The target is bacterial dihydroneopterin aldolase: MIEFDINGIKLYGFHGLYERERELGQFFKIDISYIMKKGKPYPDYTEVIKTATDVFLEHKYHYLEDVADALCDKILSLFHVESVKIRVTKLHPPLNIDVENVSCTVEKRK

The starting binder is a nanobody, numbered sequentially along its chain: QVQLVESGGGLVQAGGSLRLSCAASGRTDSILQAGWFRQAPGKEREFVAVVNGLGGASDYAHSVKGRFTISRDNAKNTVYLQMNSLKPEDTAVYYCAVDDLDSTSPSFGYWGQGTQVTVSS

The predicted pose of the binder on its target:
Amino acid sequence: MIEFDINGIKLYGFHGLYERERELGQFFKIDISYIMKKGKPYPDYTEVIKTATDVFLEHKYHYLEDVADALCDKILSLFHVESVKIRVTKLHPPLNIDVENVSCTVEKRK
Amino acid sequence: QVQLVESGGGLVQAGGSLRLSCAASGRTDSILQAGWFRQAPGKEREFVAVVNGLGGASDYAHSVKGRFTISRDNAKNTVYLQMNSLKPEDTAVYYCAVDDLDSTSPSFGYWGQGTQVTVSS
Repeated sequence: MIEFDINGIKLYGFHGLYERERELGQFFKIDISYIMKKGKPYPDYTEVIKTATDVFLEHKYHYLEDVADALCDKILSLFHVESVKIRVTKLHPPLNIDVENVSCTVEKRK
Repeated sequence: QVQLVESGGGLVQAGGSLRLSCAASGRTDSILQAGWFRQAPGKEREFVAVVNGLGGASDYAHSVKGRFTISRDNAKNTVYLQMNSLKPEDTAVYYCAVDDLDSTSPSFGYWGQGTQVTVSS
């Protein structure tokens, strides 16, 4: 099997449970892994990145889980992959506690 | 490396308009997002607007939504901020910023020098 990884896509976005997060925004990191289908053309990874950046900004979600879920669904629908795994990280969550970041990982298969 | 040069700032009366430009040069083929931020004296730098490199999706801070428009011209490697219905509280230094795939920082990777916008009442 062939796994392709796109790590560290940094995007400014407006996801979060708090209204200020959805209004003011913050930085996120997106990590994408996908398993290629045998006998199919390899996905153009620049098109995978473009798709991820568009999906990421199209909607404002309260939960990281839903961001990662939407990214997985869109990539599965557009590209010849067996599976995709997405990790979405808030790089500096607006918390009053000493936490470096928070992240959610979602994996989906066809 | 990416280099950014802002222009178009100045003094304008309340209710007026300005258009800011941000010319990008260097390795511009890796830019994922471009944005505008601003900083008033004694305040923290705040988000104004962001636009994706491909697809063109954009978003805005609540305080400027409906008045400001971000756009980009990929042929000229330039990002614009059209500012209409300006208010005294829009007075700030405006910074253009871009990011690419190689940045792990919790900030945009490349910043311009800033351009001053002053809105008088």

Every structure and every change in binding described here comes from computation, not from measurement.

When L32D is introduced into the starting design, predicted binding is greatly weakened. The binder's Leu32, in CDR1, only grazes target Ile9, Lys10 and Ile49, and the aspartate variant cannot be placed reliably. A polar group may be poorly tolerated here, but the contacts give little evidence.

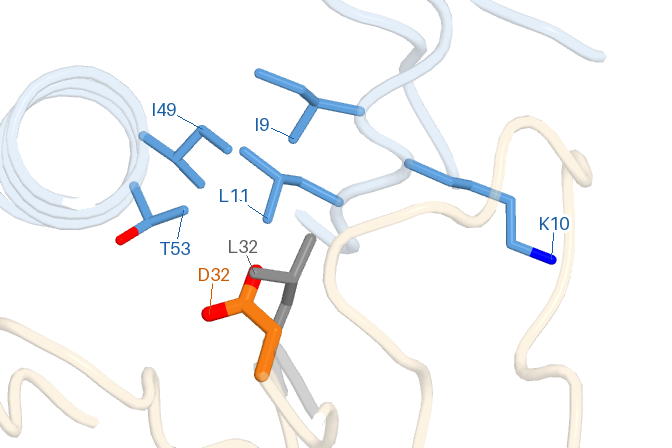
L32D laid onto the parent's pose near target Ile9, Lys10, Leu11, Ile49 and Thr53, with the old side chain gray, the new one orange and target residues blue. In every panel, a dashed line is a polar contact in that particular model; some don't hold up in repeat predictions, and the text doesn't count them.

Versus the parent, still the starting design, A57S is predicted to bind worse. The binder's Ala57, in CDR2, rests against the target's Leu57, and serine yields no dependable pose. A hydroxyl probably suits that hydrophobic neighbor less well than a plain methyl.

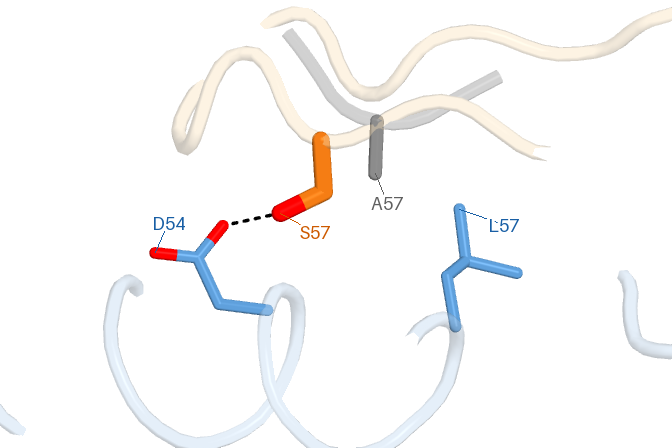
A57S beside target Asp54 and Leu57.

Against the target, the F108I variant is predicted to perform far worse than the parent. Phe108 in the binder's CDR3 packs against target Tyr12 and Phe27, whereas the isoleucine variant has no trustworthy pose. Both residues are hydrophobic, so the likely loss is the flat ring face offered to two aromatic partners.

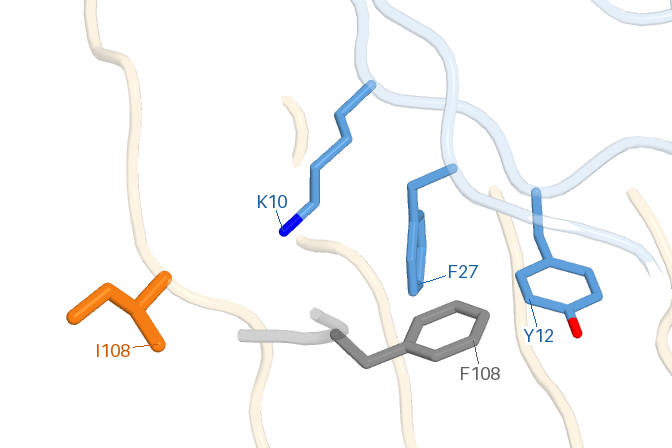
F108I laid onto the parent's pose, with target Lys10, Tyr12 and Phe27.

Carrying L54F, the binder forms a weaker predicted interaction than the parent. Its CDR2 Leu54 lies against Lys50 on a target helix. With phenylalanine the pose is uncertain, though the larger, rigid ring may fit that surface less easily.

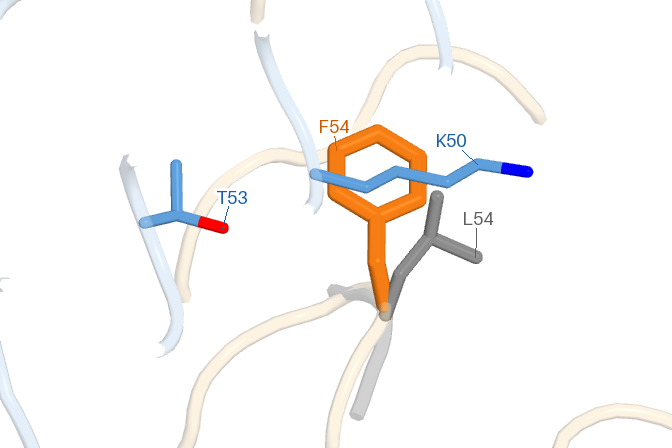
L54F beside target Lys50 and Thr53.

When D59Y is introduced, predicted binding improves. The binder's Asp59, in CDR2, packs on target Phe14 and forms a salt bridge with Lys60. Tyrosine gives up the charge pair but packs against Phe14, Leu57 and Lys60, and hydrogen-bonds to the backbone of target Arg22. Nearby, binder Gly56 and Ala57 gain contacts with target Asp54. Broader coverage of this partly hydrophobic patch seems to outweigh the salt bridge, and the variant becomes the parent.

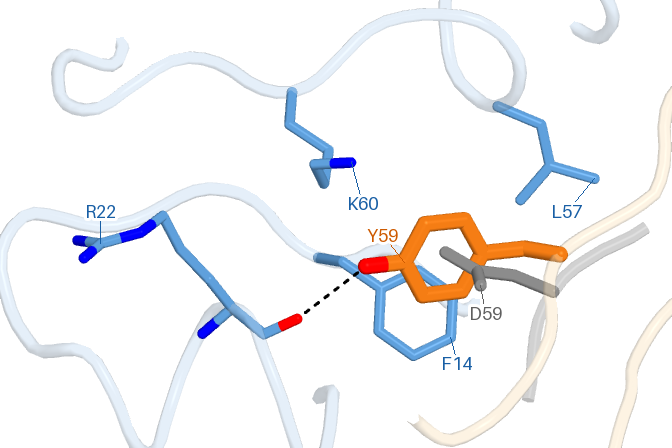
D59Y among target Phe14, Arg22, Leu57 and Lys60.

Versus this new parent, F108W is predicted to bind far better. Tryptophan keeps the same target partners, Tyr12 and Phe27, but presents a larger aromatic surface. The rest of CDR3 also engages more: Asp99 packs on target Phe27, Asp100 forms a salt bridge with target Lys10, and the backbone of Asp102 hydrogen-bonds to that lysine. Binder Leu32 and Gly56 lose some contacts. Read alongside F108I, this suggests that a broad ring helps seat the whole loop. F108W is carried forward with D59Y.

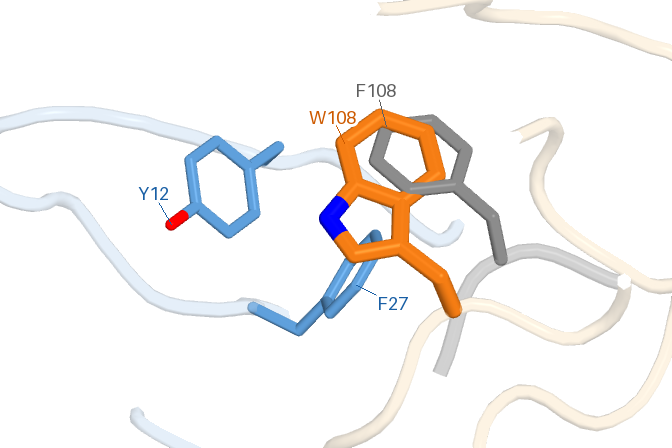
F108W with target Tyr12 and Phe27.

The L32S variant is predicted to perform far worse against the target than the parent. The binder's Leu32 only brushes target Ile9 and Lys10, and serine makes no lasting contact. Its neighbor Gln33 stops packing on target Leu11 and Tyr12, hydrogen-bonding to the Lys10 backbone instead. Since both polar replacements fare badly, leucine may matter by holding CDR1 in shape.

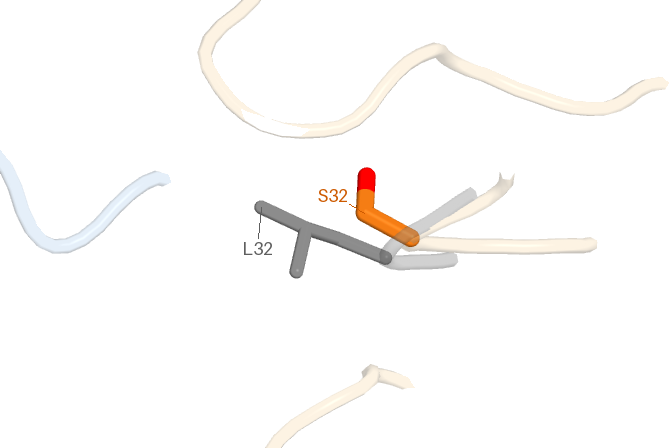
L32S, with the old binder laid onto the new pose and no target residue close enough to draw.

With G55N, the binder's modelled interaction is weaker than the parent's. Gly55 in CDR2 hardly touches target Lys50 and Asp54, and asparagine adds a hydrogen bond to Asp54. However, binder Asn52 loses its bond to the target's Thr53 backbone, and binder Gln33 comes off target Tyr12. The new bond apparently does not repay the disturbance around it.

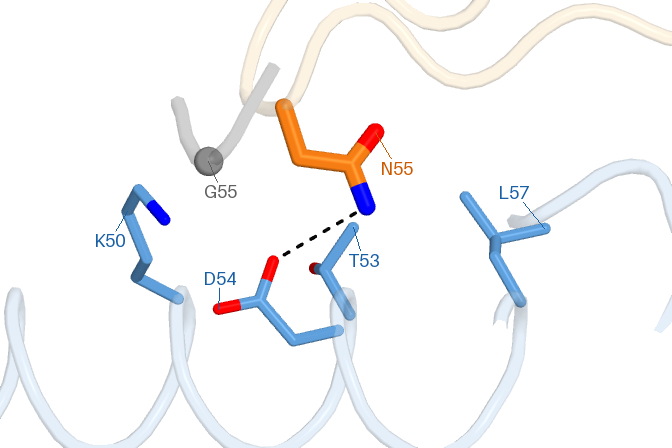
G55N near target Lys50, Thr53, Asp54 and Leu57.

Introducing S105W weakens predicted binding. The backbone of Ser105 in CDR3 hydrogen-bonds to target Lys10, while tryptophan packs on target His92 instead. Binder Asp100 also loses its salt bridge to Lys10, and binder Ser103 leaves target Gly8 and Lys29. The bulky ring probably pulls the loop out of its arrangement around the lysine.

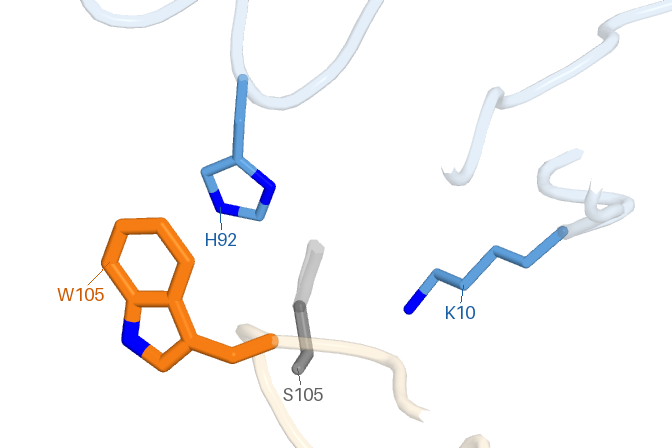
S105W with target Lys10 and His92.

Compared with the parent, Y59Q is expected to bind better. In the current parent, Tyr59 packs on target Phe14 and Leu57 and hydrogen-bonds to Lys60. Glutamine packs against all three and hydrogen-bonds to the Leu57 backbone, while binder Ala57 also comes to rest on Leu57. The position evidently needs no ring: a neutral side chain that can both pack and hydrogen-bond seems to suit it. Gln59 joins Trp108 in the parent.

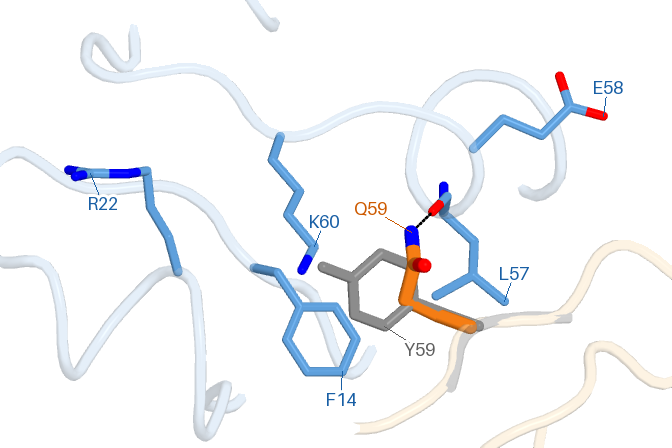
Y59Q among target Phe14, Arg22, Leu57, Glu58 and Lys60.

Against the target, the D99E variant performs far worse than the parent in the prediction. The binder's Asp99, in CDR3, packs on target Lys10 and Phe27 and forms a salt bridge with the lysine. Glutamate keeps the charge, yet only skims Phe27, and binder Asp100 and Asp102 lose their bonds to Lys10 as well. One extra methylene seems enough to misplace the carboxylate and unsettle the network.

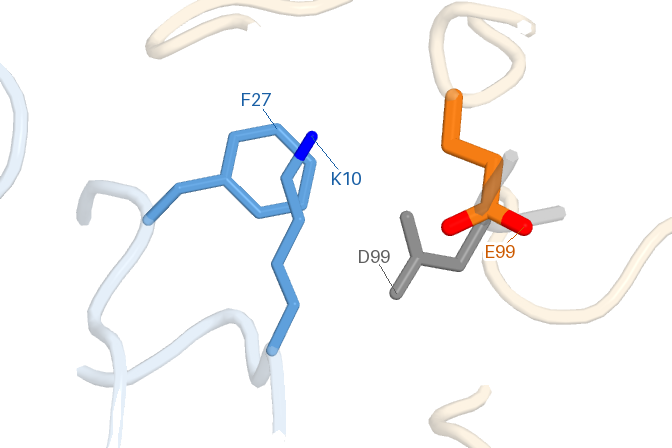
D99E with target Lys10 and Phe27.

Carrying A57N, the binder is predicted to interact much more weakly than the parent. Its Ala57 now nestles against target Asp54, Leu57 and Glu58, with a backbone hydrogen bond to Asp54. Asparagine still bonds to Asp54 but packs only on Leu57. Binder Asn52 loses its own bond to Asp54, and binder Leu54 leaves target Ile49. A larger, polar side chain probably keeps CDR2 from lying snugly on the helix, and a distant new salt bridge from binder Glu44 to target Arg20 does not compensate.

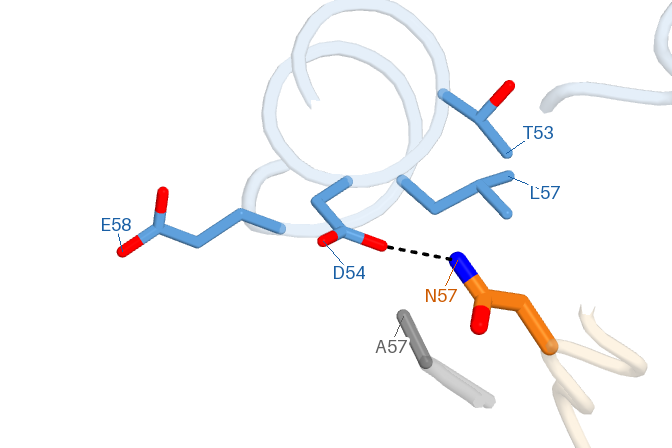
A57N beside target Thr53, Asp54, Leu57 and Glu58.

When S107V is introduced, predicted binding is essentially unchanged. This CDR3 residue hydrogen-bonds to target Lys10 through its backbone, which valine does just as serine did. The side chain appears to matter little in this exchange, and the parent keeps serine.

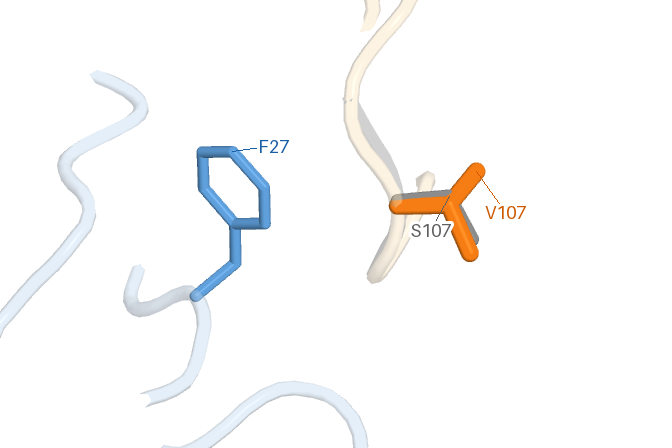
S107V near target Phe27.

Versus the parent, G55K is predicted to bind far worse. Where the binder's glycine made only glancing contact, lysine forms a salt bridge with target Asp54. Yet binder Gln33 loses its packing on target Leu11 and Tyr12 and its bond to the Tyr12 backbone, shifting toward Lys10 and Phe27. As with asparagine, an attractive local contact comes with losses elsewhere.

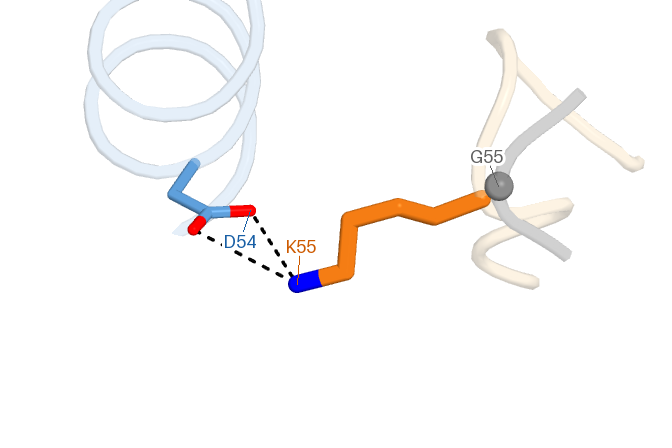
G55K with target Asp54, the old binder laid onto the new pose.

The G55E variant also performs far worse than the parent in the model. Glutamate finds no stable target partner, the binder's pose shifts, and its Gln33 again lets go of target Leu11 and Tyr12. Repulsion from target Asp54 could contribute, but neutral, positive and negative replacements all lose. The shared cause is more likely that this part of CDR2 needs glycine's small size or backbone freedom.

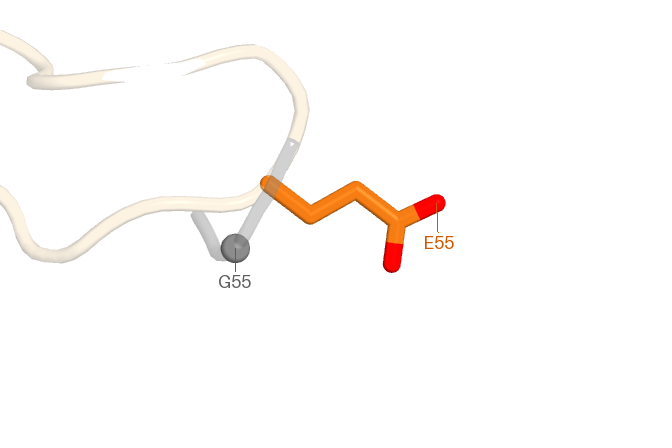
G55E, with the old binder laid onto the new pose and no target residue within drawing range.

With D99R, the binder's computed interaction is far weaker than the parent's. Arginine replaces the aspartate that pairs with target Lys10 and packs on Phe27, and no reliable pose emerges. A long, positive side chain would be expected to repel the lysine. Together with D99E, this suggests that both charge and length matter.

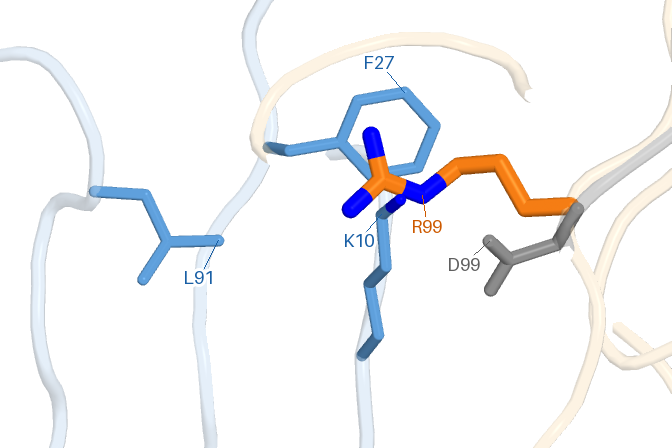
D99R laid onto the parent's pose, with target Lys10, Phe27 and Leu91.

When A57Q is introduced, predicted binding is greatly weakened. Like asparagine, glutamine hydrogen-bonds to target Asp54 and touches Leu57, but lacks alanine's packing on Asp54 and Glu58. Binder Asn52 trades its bond to the target's Thr53 backbone for one to Tyr12, and binder Gln33 stops packing on Tyr12. All three replacements are larger and more polar than alanine, so either property could be responsible.

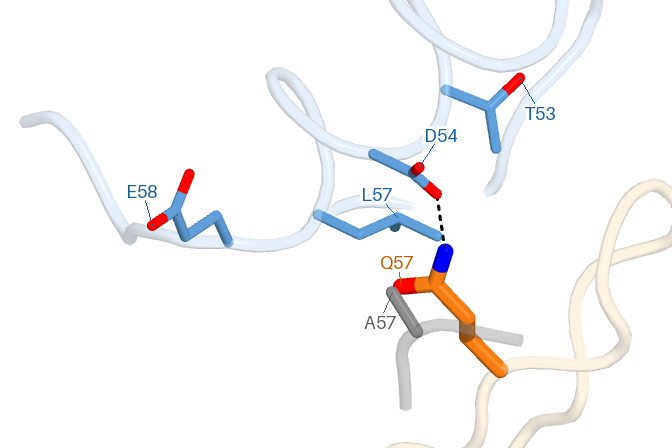
A57Q beside target Thr53, Asp54, Leu57 and Glu58.

The best design overall carries D59Q/F108W, has a confidently modelled interface, and is predicted to bind far better than the start: QVQLVESGGGLVQAGGSLRLSCAASGRTDSILQAGWFRQAPGKEREFVAVVNGLGGASQYAHSVKGRFTISRDNAKNTVYLQMNSLKPEDTAVYYCAVDDLDSTSPSWGYWGQGTQVTVSS

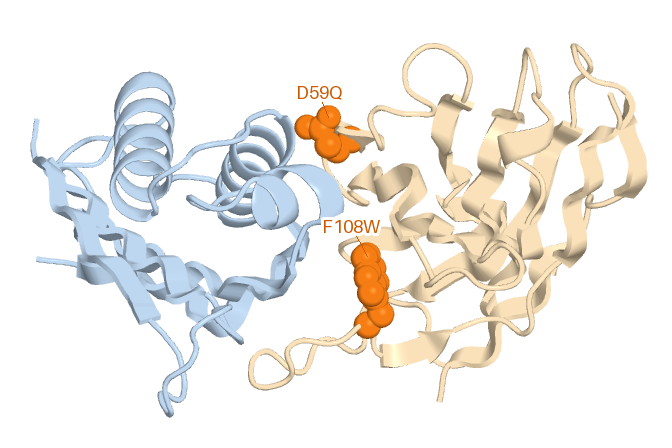
The final complex, with the target pale blue, the binder pale orange and the side chains that differ from the start as orange spheres.

The predictions favor a binder that surrounds target Lys10 with acidic side chains and backbone hydrogen bonds. In CDR3, that means aspartate at 99, supported by Asp100 and the backbones of residues 102, 105 and 107. Target Tyr12 and Phe27 favor a broad aromatic partner, with tryptophan the best tried at binder position 108. The target patch of Phe14, Leu57 and Lys60 favors a neutral side chain at binder position 59 that packs and hydrogen-bonds, glutamine ahead of tyrosine.

Along the target helix from Ile49 to Glu58, the models prefer a close-fitting CDR2 with Leu54, Gly55 and Ala57. In CDR1, they prefer Leu32 beside a Gln33 that stays on target Leu11 and Tyr12. Binder position 107 tolerates valine. The changes to avoid are polar residues at 32 or 57, any side chain at 55, bulky rings at 54 or 105, a longer or positive residue at 99, and loss of the ring at 108. A new hydrogen bond or salt bridge is a poor bargain in these predictions when it displaces contacts the binder already has.